# Exploring a nanobody against ribosome hibernation promoting factor

The target is ribosome hibernation promoting factor from Planctomycetota.

Target sequence: MEVTVSGKHIEVTEAIREYASEKAKRAARYFNGVTSMDVIIDKTDSHTYGCELIAHINGHDNFVATGAHDDLYACIDETSSKIERQIHDHKEKIKNHKHH

Starting nanobody, numbered sequentially along the chain: QVQLVESGGGSVQAGGSLRLSCAASGYTLSYYSIGWFRQAPGKEREGVAALAGPVAETYYADSVKGRFTVSLDNAKNTVYLQMNSLKPEDTALYYCAATRSLRRGNLRPEDYDYWGQGTQVTVSA

Structure prediction before any mutation:
């Protein structure tokens, strides 16, 4: 699974890229239908970071999660948890359909 | 183990300059927020300056802004505090500290996990 990390108004350092990539991969680790993940980080004002994760699903609309936090790593953590729940719920719906 | 070792403290007359160093072993400082803190006798420990390596941001207490500069040398894995135009009220034990938190503007001692032993700075009138 490919993970792309980009920044708005913030430099994506190696530390941020490594952290965001690891969290994105962990969020999708139990569902192979996720083909790629985009992580977009931003400085939204003088006190806040923003994070958006976009999960690309083969044969399905993308999942999108957003978060805001004054700690960038916490922002990534919160947003990755949101996208993980969406992916998990999708996987469970697929498992529960036994027809055709 | 993460170890932080401060150096460069000493005695200087008011108006003088000192450069403090904080060297780390066991971890790469560009992955951390590094803060400089100080404690004068009878006072609480207070934040002086911080460098959030991963987001390339620096923060300063109002009392030192324009006089102190924090920087990181990645090759030496060392953070510096350049202190210019020193005043007697800058006299304190100076500590460096590290945290994985990337909270913006973080000069709060309670948010820092790893601490050095401190280096004394004395500024005489």
């Amino acid at each position: 699974m490919e993970v792309t990390v980009s920044g708005k108004h913030i430099e994506v350092t190696e530390a941020i890229r490594e952290y965001a990539s690891e969290k994105a991969k962990r969020a999708a680790r139990y569902f192979n239908g996720v083909t790629s993940m985009d992580v977009i980080i931003d400085k939204t004002d003088s006190h806040t970071y923003g994070c958006e994760l976009i999960a690309h699903i083969n044969g399905h609309d993308n999942f999108v999660a957003t978060g805001a936090h004054d700690d960038l790593y916490a922002c990534i953590d919160e947003t990755s948890s949101k996208i993980e729940r969406q992916i998990h719920d999708h996987k469970e719906k697929i498992k529960n359909h036994k027809h055709h | 183990q993460v170890q932080l070792v401060e150096s460069g403290g000493g005695s200087v007359q008011a108006g003088g300059s000192l450069r403090l160093s904080c060297a780390a072993s066991g971890y790469t400082l560009s992955y951390y927020s590094i803060g400089w803190f100080r404690q004068a006798p009878g006072k609480e420990r207070e934040g002086v300056a911080a460098l959030a390596g991963p987001v390339a941001e620096t923060y300063y207490a109002d009392s030192v802004k324009g006089r102190f500069t924090v920087s990181l040398d990645n090759a030496k894995n060392t953070v510096y505090l350049q202190m210019n135009s020193l005043k007697p009220e800058d006299t304190a034990l100076y500590y460096c500290a590290a945290t994985r938190s990337l909270r913006r503007g973080n000069l709060r001692p309670e948010d820092y996990d790893y601490w050095g032993q401190g280096t004394q700075v004395t500024v005489s009138a």

All structures and binding effects here are computed rather than measured, and reflect how a structure prediction model judges the interface.

## 1. Y31I/R103K

The starting nanobody is the first template. Its Y31, in CDR1, rests against target A15 and E18 and hydrogen bonds to E18, while R103, in CDR3, forms a salt bridge with target D70.

The pair is predicted to be very damaging, and the model cannot place the mutant reliably. Losing the aromatic ring or changing the salt bridge geometry could each be responsible.

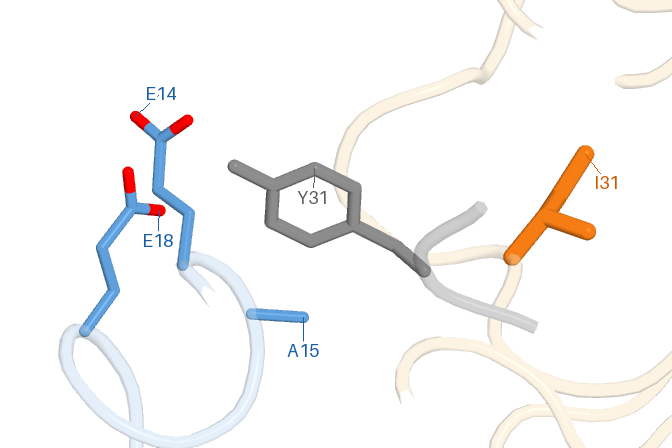
Y31I overlaid on the template pose, with the old side chain gray, the new one orange, and target E14, A15 and E18 blue. Only one of the repeated predictions is pictured each time, with dashes for its possible hydrogen bonds; a bond that most other predictions lack is treated as absent in the text.

## 2. Y31A/Y59D

Alanine trims away the Y31 ring that meets target A15 and E18. Aspartate replaces Y59, a CDR2 residue that only grazes target Y49.

By the model, this mutant is less likely to bind, and its pose is uncertain. Less aromatic surface is a plausible cause, though the added negative charge could also matter.

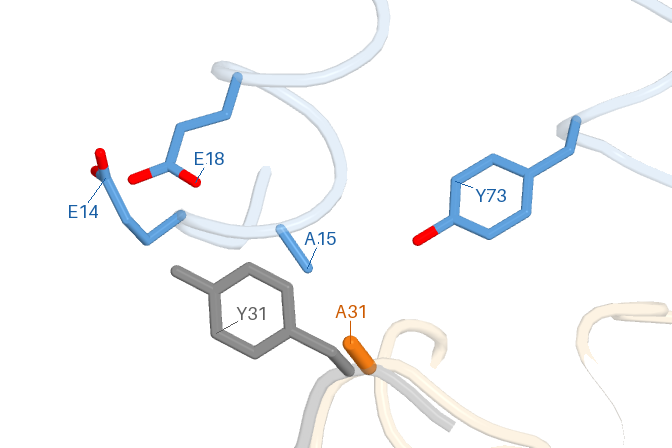
Y31A beside target E14, A15, E18 and Y73.

## 3. V55S/L102I

V55, in CDR2, sits against target I10 and Y49. L102, in CDR3, leans on target L72 and Y73, and its backbone hydrogen bonds to target D71.

The mutant is inferior by the score, with no dependable pose to inspect. A small polar serine may be a poor match for valine's hydrophobic neighbors, but this pair alone cannot separate the two replacements.

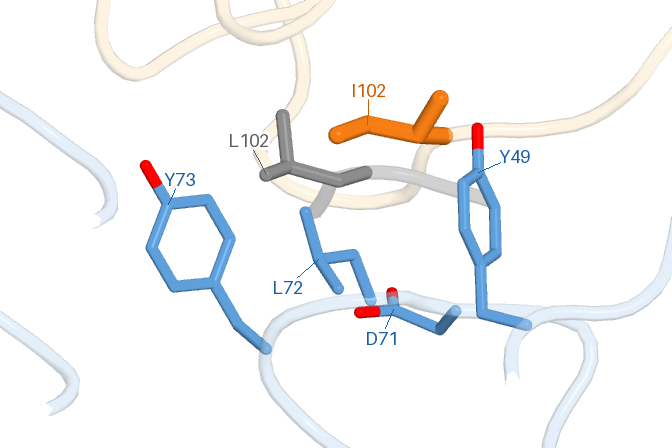
L102I with target Y49, D71, L72 and Y73.

## 4. E57H/R100E

E57, in CDR2, makes a salt bridge with target K43 and a hydrogen bond to target Y49. R100, in CDR3, just brushes target Y73.

Together these replacements are predicted to diminish binding sharply, and no convincing complex emerges. Both alter charge: histidine removes the acidic partner of target K43, and glutamate puts an acid near an already acidic stretch of the target. Either could spoil the electrostatic match.

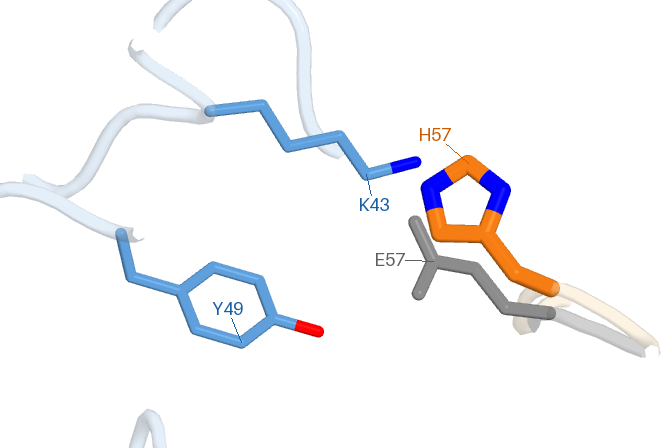
E57H overlaid on the template pose, near target K43 and Y49.

## 5. Y31Q/P54A

Both original residues touch target A15. Y31 also engages target E18, while the backbone of P54, in CDR2, hydrogen bonds to target T13.

This mutant is much less likely to bind, by the model, and its placement is unresolved. Trading two rings for a flexible amide and a methyl group may loosen the fit against the target helix.

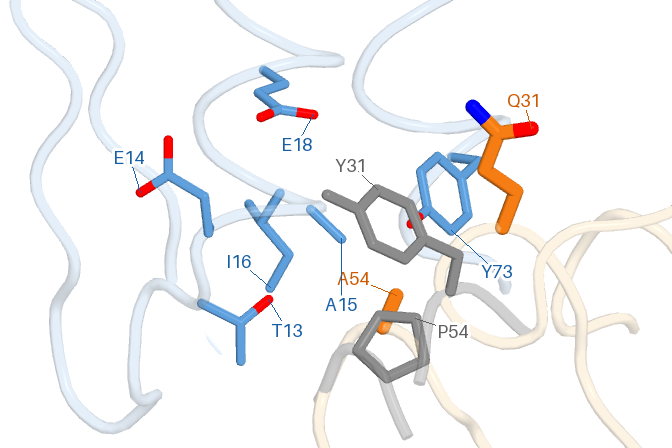
P54A and Y31Q among target T13, E14, A15, I16, E18 and Y73.

## 6. G53S

This replacement adds a small side chain to G53, a CDR2 residue in marginal contact with target T13.

The change is predicted to be severely damaging, and the model finds no trustworthy pose. There may be no room for a side chain, or the loop may need a backbone shape that glycine adopts most easily.

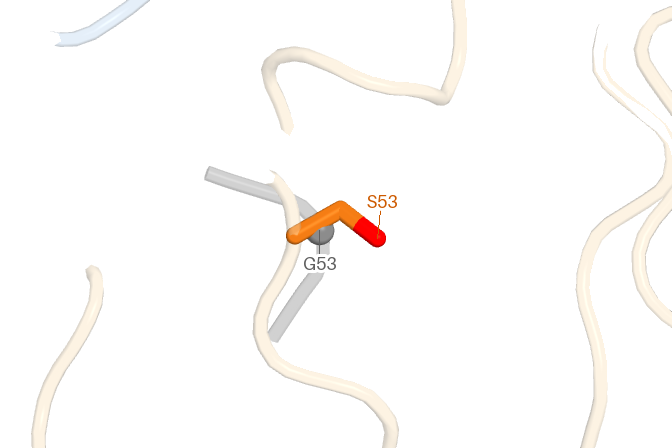
G53S overlaid on the template pose.

## 7. L102K

Lysine puts a positive charge in place of L102, which lies against target L72 and Y73 and bonds through its backbone to target D71.

By the score, the mutant is far inferior. Its contacts cannot be read with confidence, but burying a charge against hydrophobic side chains is probably costly, even with an aspartate nearby.

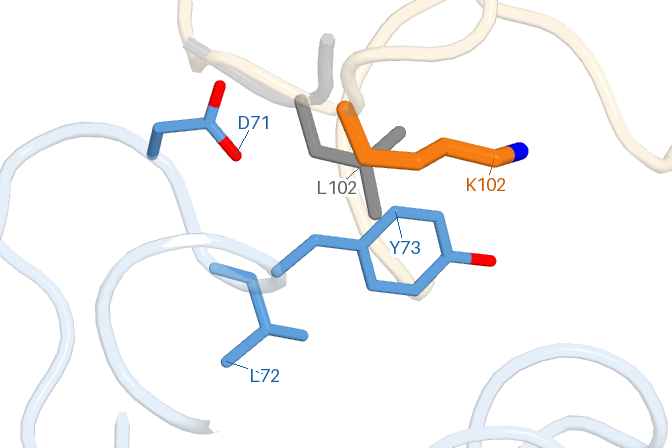
L102K overlaid on the template pose, facing target D71, L72 and Y73.

## 8. L102I

Isoleucine now replaces L102 on its own. The side chain facing target L72 and Y73 stays hydrophobic, but its branch moves closer to the backbone.

The replacement is predicted to boost binding, and this mutant becomes the template. I102 keeps leucine's contacts and adds a hydrogen bond between its backbone and that of target L72. Nearby, binder R103 gains packing against target D71, while binder S101 loses its hydrogen bond to that residue.

Isoleucine favors an extended backbone, which may help line up the new bond. The result also points to V55S as the likely liability in mutant 3.

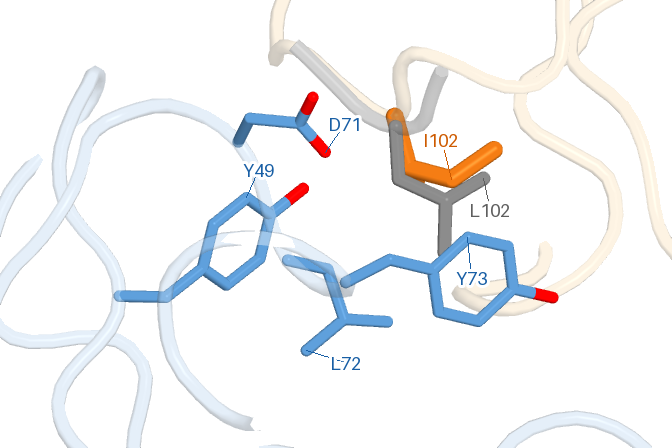
L102I alongside target Y49, D71, L72 and Y73.

## 9. Y31F/R104Q

Phenylalanine removes the hydroxyl with which Y31 bonds to target E18. Glutamine neutralizes R104, a CDR3 residue that lies along target K43, S46, H47 and Y49 and hydrogen bonds to the backbone of target D45.

The combination is predicted to be advantageous, and both replacements enter the template. F31 still rests on target A15 and E18 and retains a backbone hydrogen bond to target Y73. Q104 keeps the D45 bond and most of the packing, though not with H47 in this structure.

Relief of repulsion between arginine and target K43 is a likely contributor, although the two replacements are not separated here. The hydrogen bond to E18 appears dispensable.

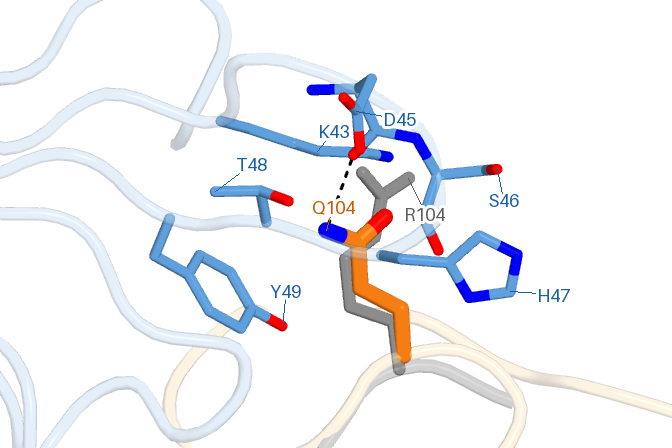
R104Q with target K43, D45, S46, H47, T48 and Y49.

## 10. S101Y/R103F

Two aromatic rings enter CDR3. S101 now only skims target D71, whereas R103 contacts target D70 and D71 and forms a salt bridge with D70.

The mutant is far less likely to bind, by the model, and has no reliable pose. Phenylalanine cannot pair with an acid as arginine does, and tyrosine may crowd the space that serine occupies. Either could explain the drop.

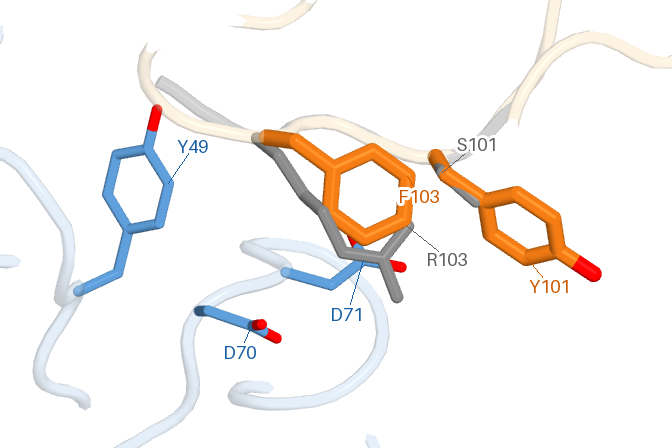
R103F and S101Y overlaid on the template pose, near target Y49, D70 and D71.

## 11. S33M/D111S

Neither S33, in CDR1, nor D111, in CDR3, makes a consistent contact with the target.

This mutant is superior by the score and takes over as the template. M33 and S111 have no lasting target contacts either, so the interface does not explain the gain. An indirect effect on loop shape is possible, from one replacement or both.

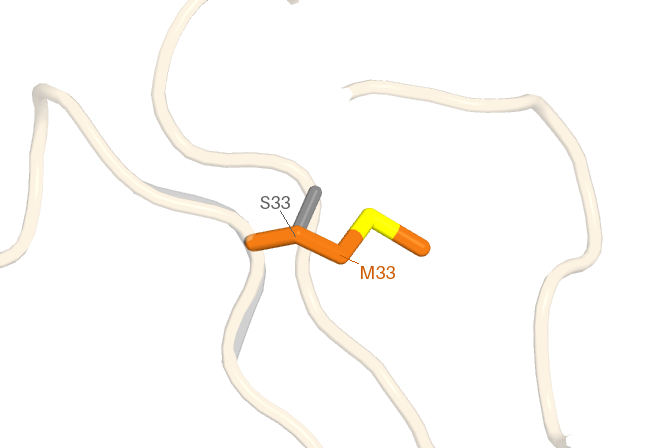
A close view of S33M in the nanobody.

## 12. F31Y/P54F

Tyrosine restores the hydroxyl at F31, next to target A15 and E18. Phenylalanine replaces P54, which touches target A15 and Y73 and bonds through its backbone to target T13.

The pair is predicted to diminish binding greatly. Y31 regains the hydrogen bond to target E18 but no longer packs against it. F54 keeps proline's contacts and also reaches target I16, Y19 and L72, while binder V55 loses its hold on target Y49.

Touching more of the target is no guarantee of a better prediction. The large ring, or the loss of proline's rigidity, may shift CDR2, although F31Y could share the blame.

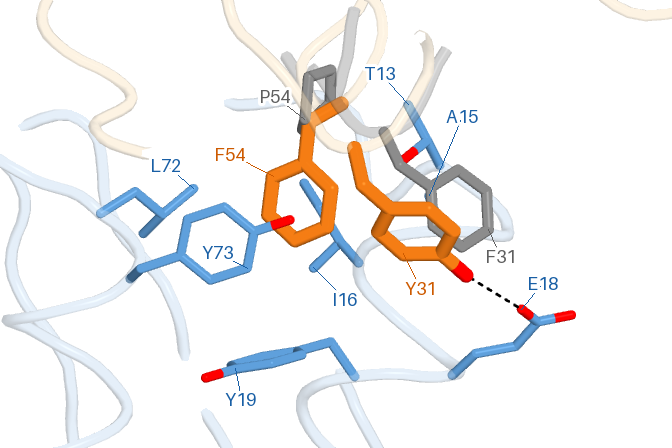
P54F and F31Y among target T13, A15, I16, E18, Y19, L72 and Y73.

## 13. R100E

This replacement reverses the charge of R100, which has only glancing contacts with target Y19, D71 and Y73.

It is predicted to be highly damaging, leaving the binding pose in doubt. Glutamate may be repelled by target D71 and neighboring acids, or arginine may support the shape of CDR3. Since R100E is so costly alone, mutant 4 says little about E57H itself.

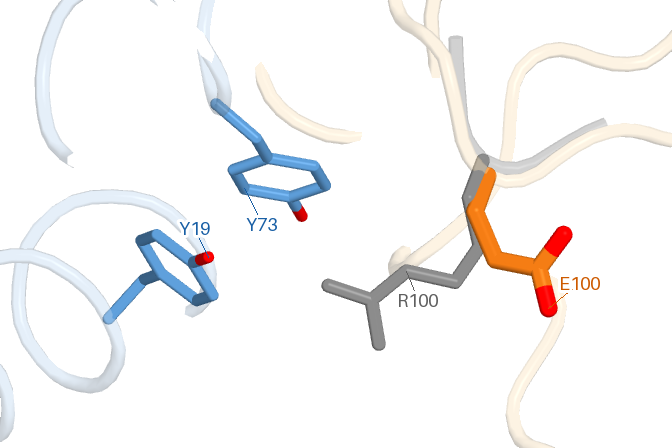
R100E overlaid on the template pose, beside target Y19 and Y73.

## 14. S101Y/I102Y

Tyrosines replace both S101, at the fringe of target D71, and I102, which nestles against target L72 and Y73 and makes backbone hydrogen bonds to D71 and L72.

The score rates this mutant as far inferior, and the model does not settle on a pose. Adjacent large rings may block the close approach that backbone bonding needs. S101Y also appears in mutant 10, but neither pair isolates it.

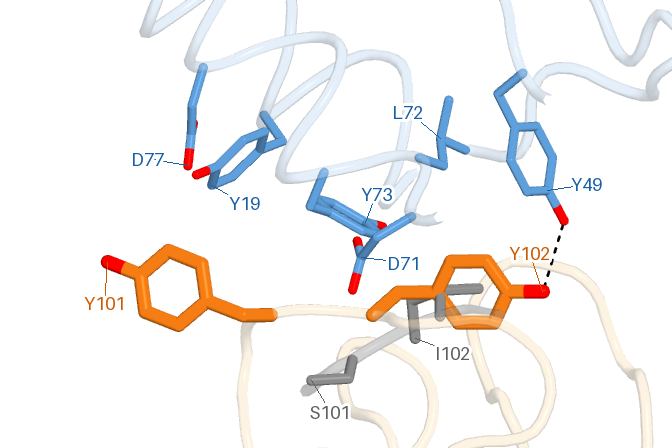
I102Y and S101Y with target Y19, Y49, D71, L72, Y73 and D77.

## 15. Q104R

Arginine returns in place of Q104, which in this template touches target K43, S46, H47 and Y49 and bonds to the backbone of target D45.

By the model, the reversion makes the nanobody less likely to bind. R104 keeps the D45 bond but loses the H47 contact and again sets a positive charge beside K43. This single replacement supports the idea that a neutral polar side chain suits the site by hydrogen bonding without repelling the lysine.

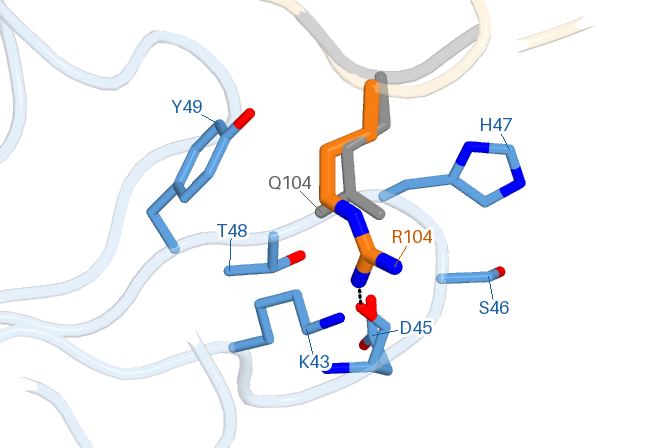
Q104R next to target K43, D45, S46, H47, T48 and Y49.

## 16. I102L

Leucine returns in place of I102, whose side chain meets target L72 and Y73 and whose backbone bonds to target D71 and L72.

The replacement is predicted to diminish binding steeply. L102 keeps its contacts with D71 and Y73 but loses both the packing and the backbone bond with L72. The effects spread: binder R103 stops packing against target D71, and binder Q104 loses its contact with target K43 and its bond to D45. Isoleucine seems to position this whole stretch of CDR3.

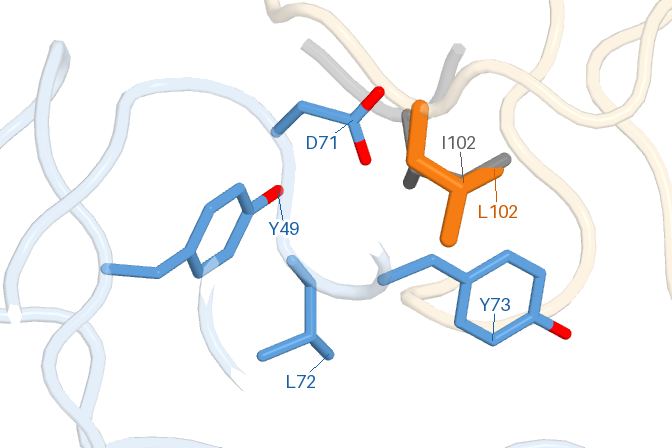
I102L facing target Y49, D71, L72 and Y73.

## 17. P54Q/A56T

In CDR2, P54 sits against target A15 and Y73 with a backbone bond to target T13, and A56 lightly touches target E11.

This pair is predicted to be very damaging, and no credible pose results. Every mutant so far that removes P54 fares poorly, suggesting that proline shapes the loop, although each carries a second replacement.

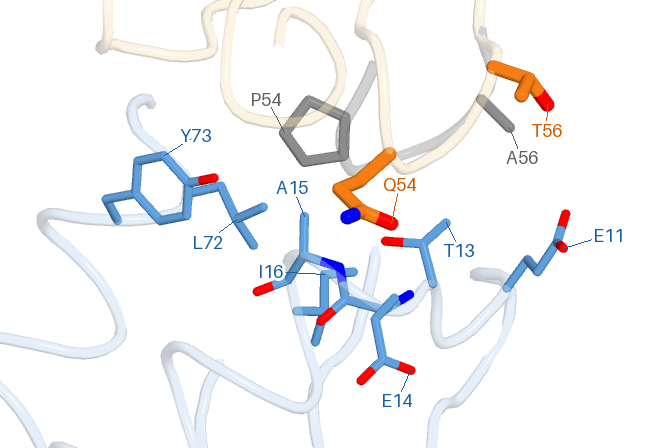
P54Q and A56T overlaid on the template pose, with target residues including E11, T13, A15 and Y73.

## 18. Y59L

Leucine replaces Y59, keeping a hydrophobic side chain at a position that scarcely reaches target Y49.

The mutant is much less likely to bind, by the model, which cannot dock it with confidence. So faint a contact does not explain so large a loss. The tyrosine may instead brace the nanobody's own loops, which would also fit the result with Y59D in mutant 2.

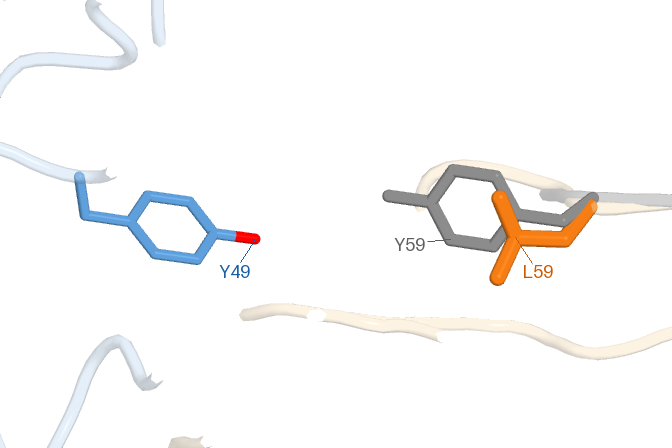
Y59L overlaid on the template pose, near target Y49.

## 19. A56S/S101N

Two small residues grow slightly: A56, which grazes target E11, and S101, which grazes target D71.

By the score, the result is far inferior. S56 makes only faint contact with target E11 and T13, as N101 does with D71, while binder P54 loses its packing against target Y73. A subtle loop shift is possible, but these contacts do not fully account for the size of the effect.

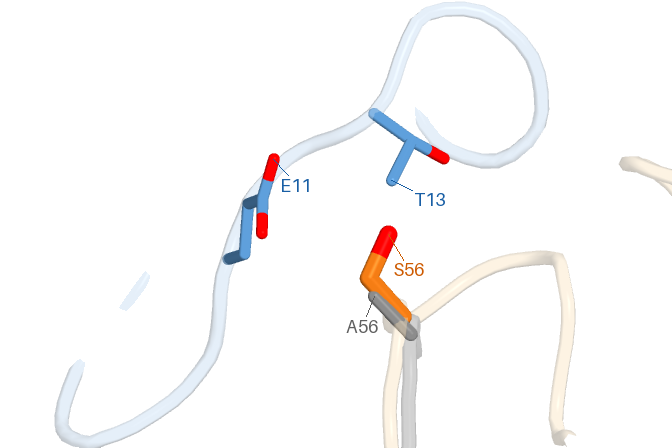
A56S beside target E11 and T13.

## What this target wants from a binder

The best design is mutant 11, which carries Y31F/S33M/L102I/R104Q/D111S. By the model, it is far more likely to bind than the starting nanobody, and its interface is predicted with confidence.

Final sequence: QVQLVESGGGSVQAGGSLRLSCAASGYTLSFYMIGWFRQAPGKEREGVAALAGPVAETYYADSVKGRFTVSLDNAKNTVYLQMNSLKPEDTALYYCAATRSIRQGNLRPESYDYWGQGTQVTVSA

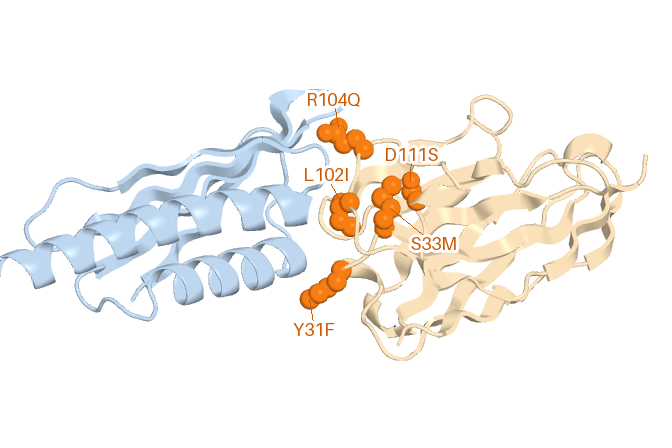
The final complex, with the target pale blue, the binder pale orange, and side chains that differ from the start as orange spheres.

In CDR3, the predictions favor a hydrophobic, a positive and a neutral polar residue in a row. Isoleucine at 102 covers target L72 and Y73 and makes backbone bonds to D71 and L72. Arginine at 103 pairs with target D70. Glutamine at 104 bonds to the backbone of target D45 without bringing a like charge to K43. The choices at 102 and 104 have the firmest support, because single reversions test both.

In CDR1 and CDR2, the favored design has an aromatic F31 against target A15 and E18, a compact P54 against target A15 and Y73, a hydrophobic V55 on target I10 and Y49, and an acidic E57 opposite target K43. The evidence for these, as for R103 and the M33/S111 pair, comes only from double mutants.

The predictions argue against lysine or leucine at binder position 102, arginine at 104 and glutamate at 100, and more tentatively against enlarging A56 or S101. They also favor keeping the nanobody's G53 and Y59, which hardly touch the target yet appear to matter greatly.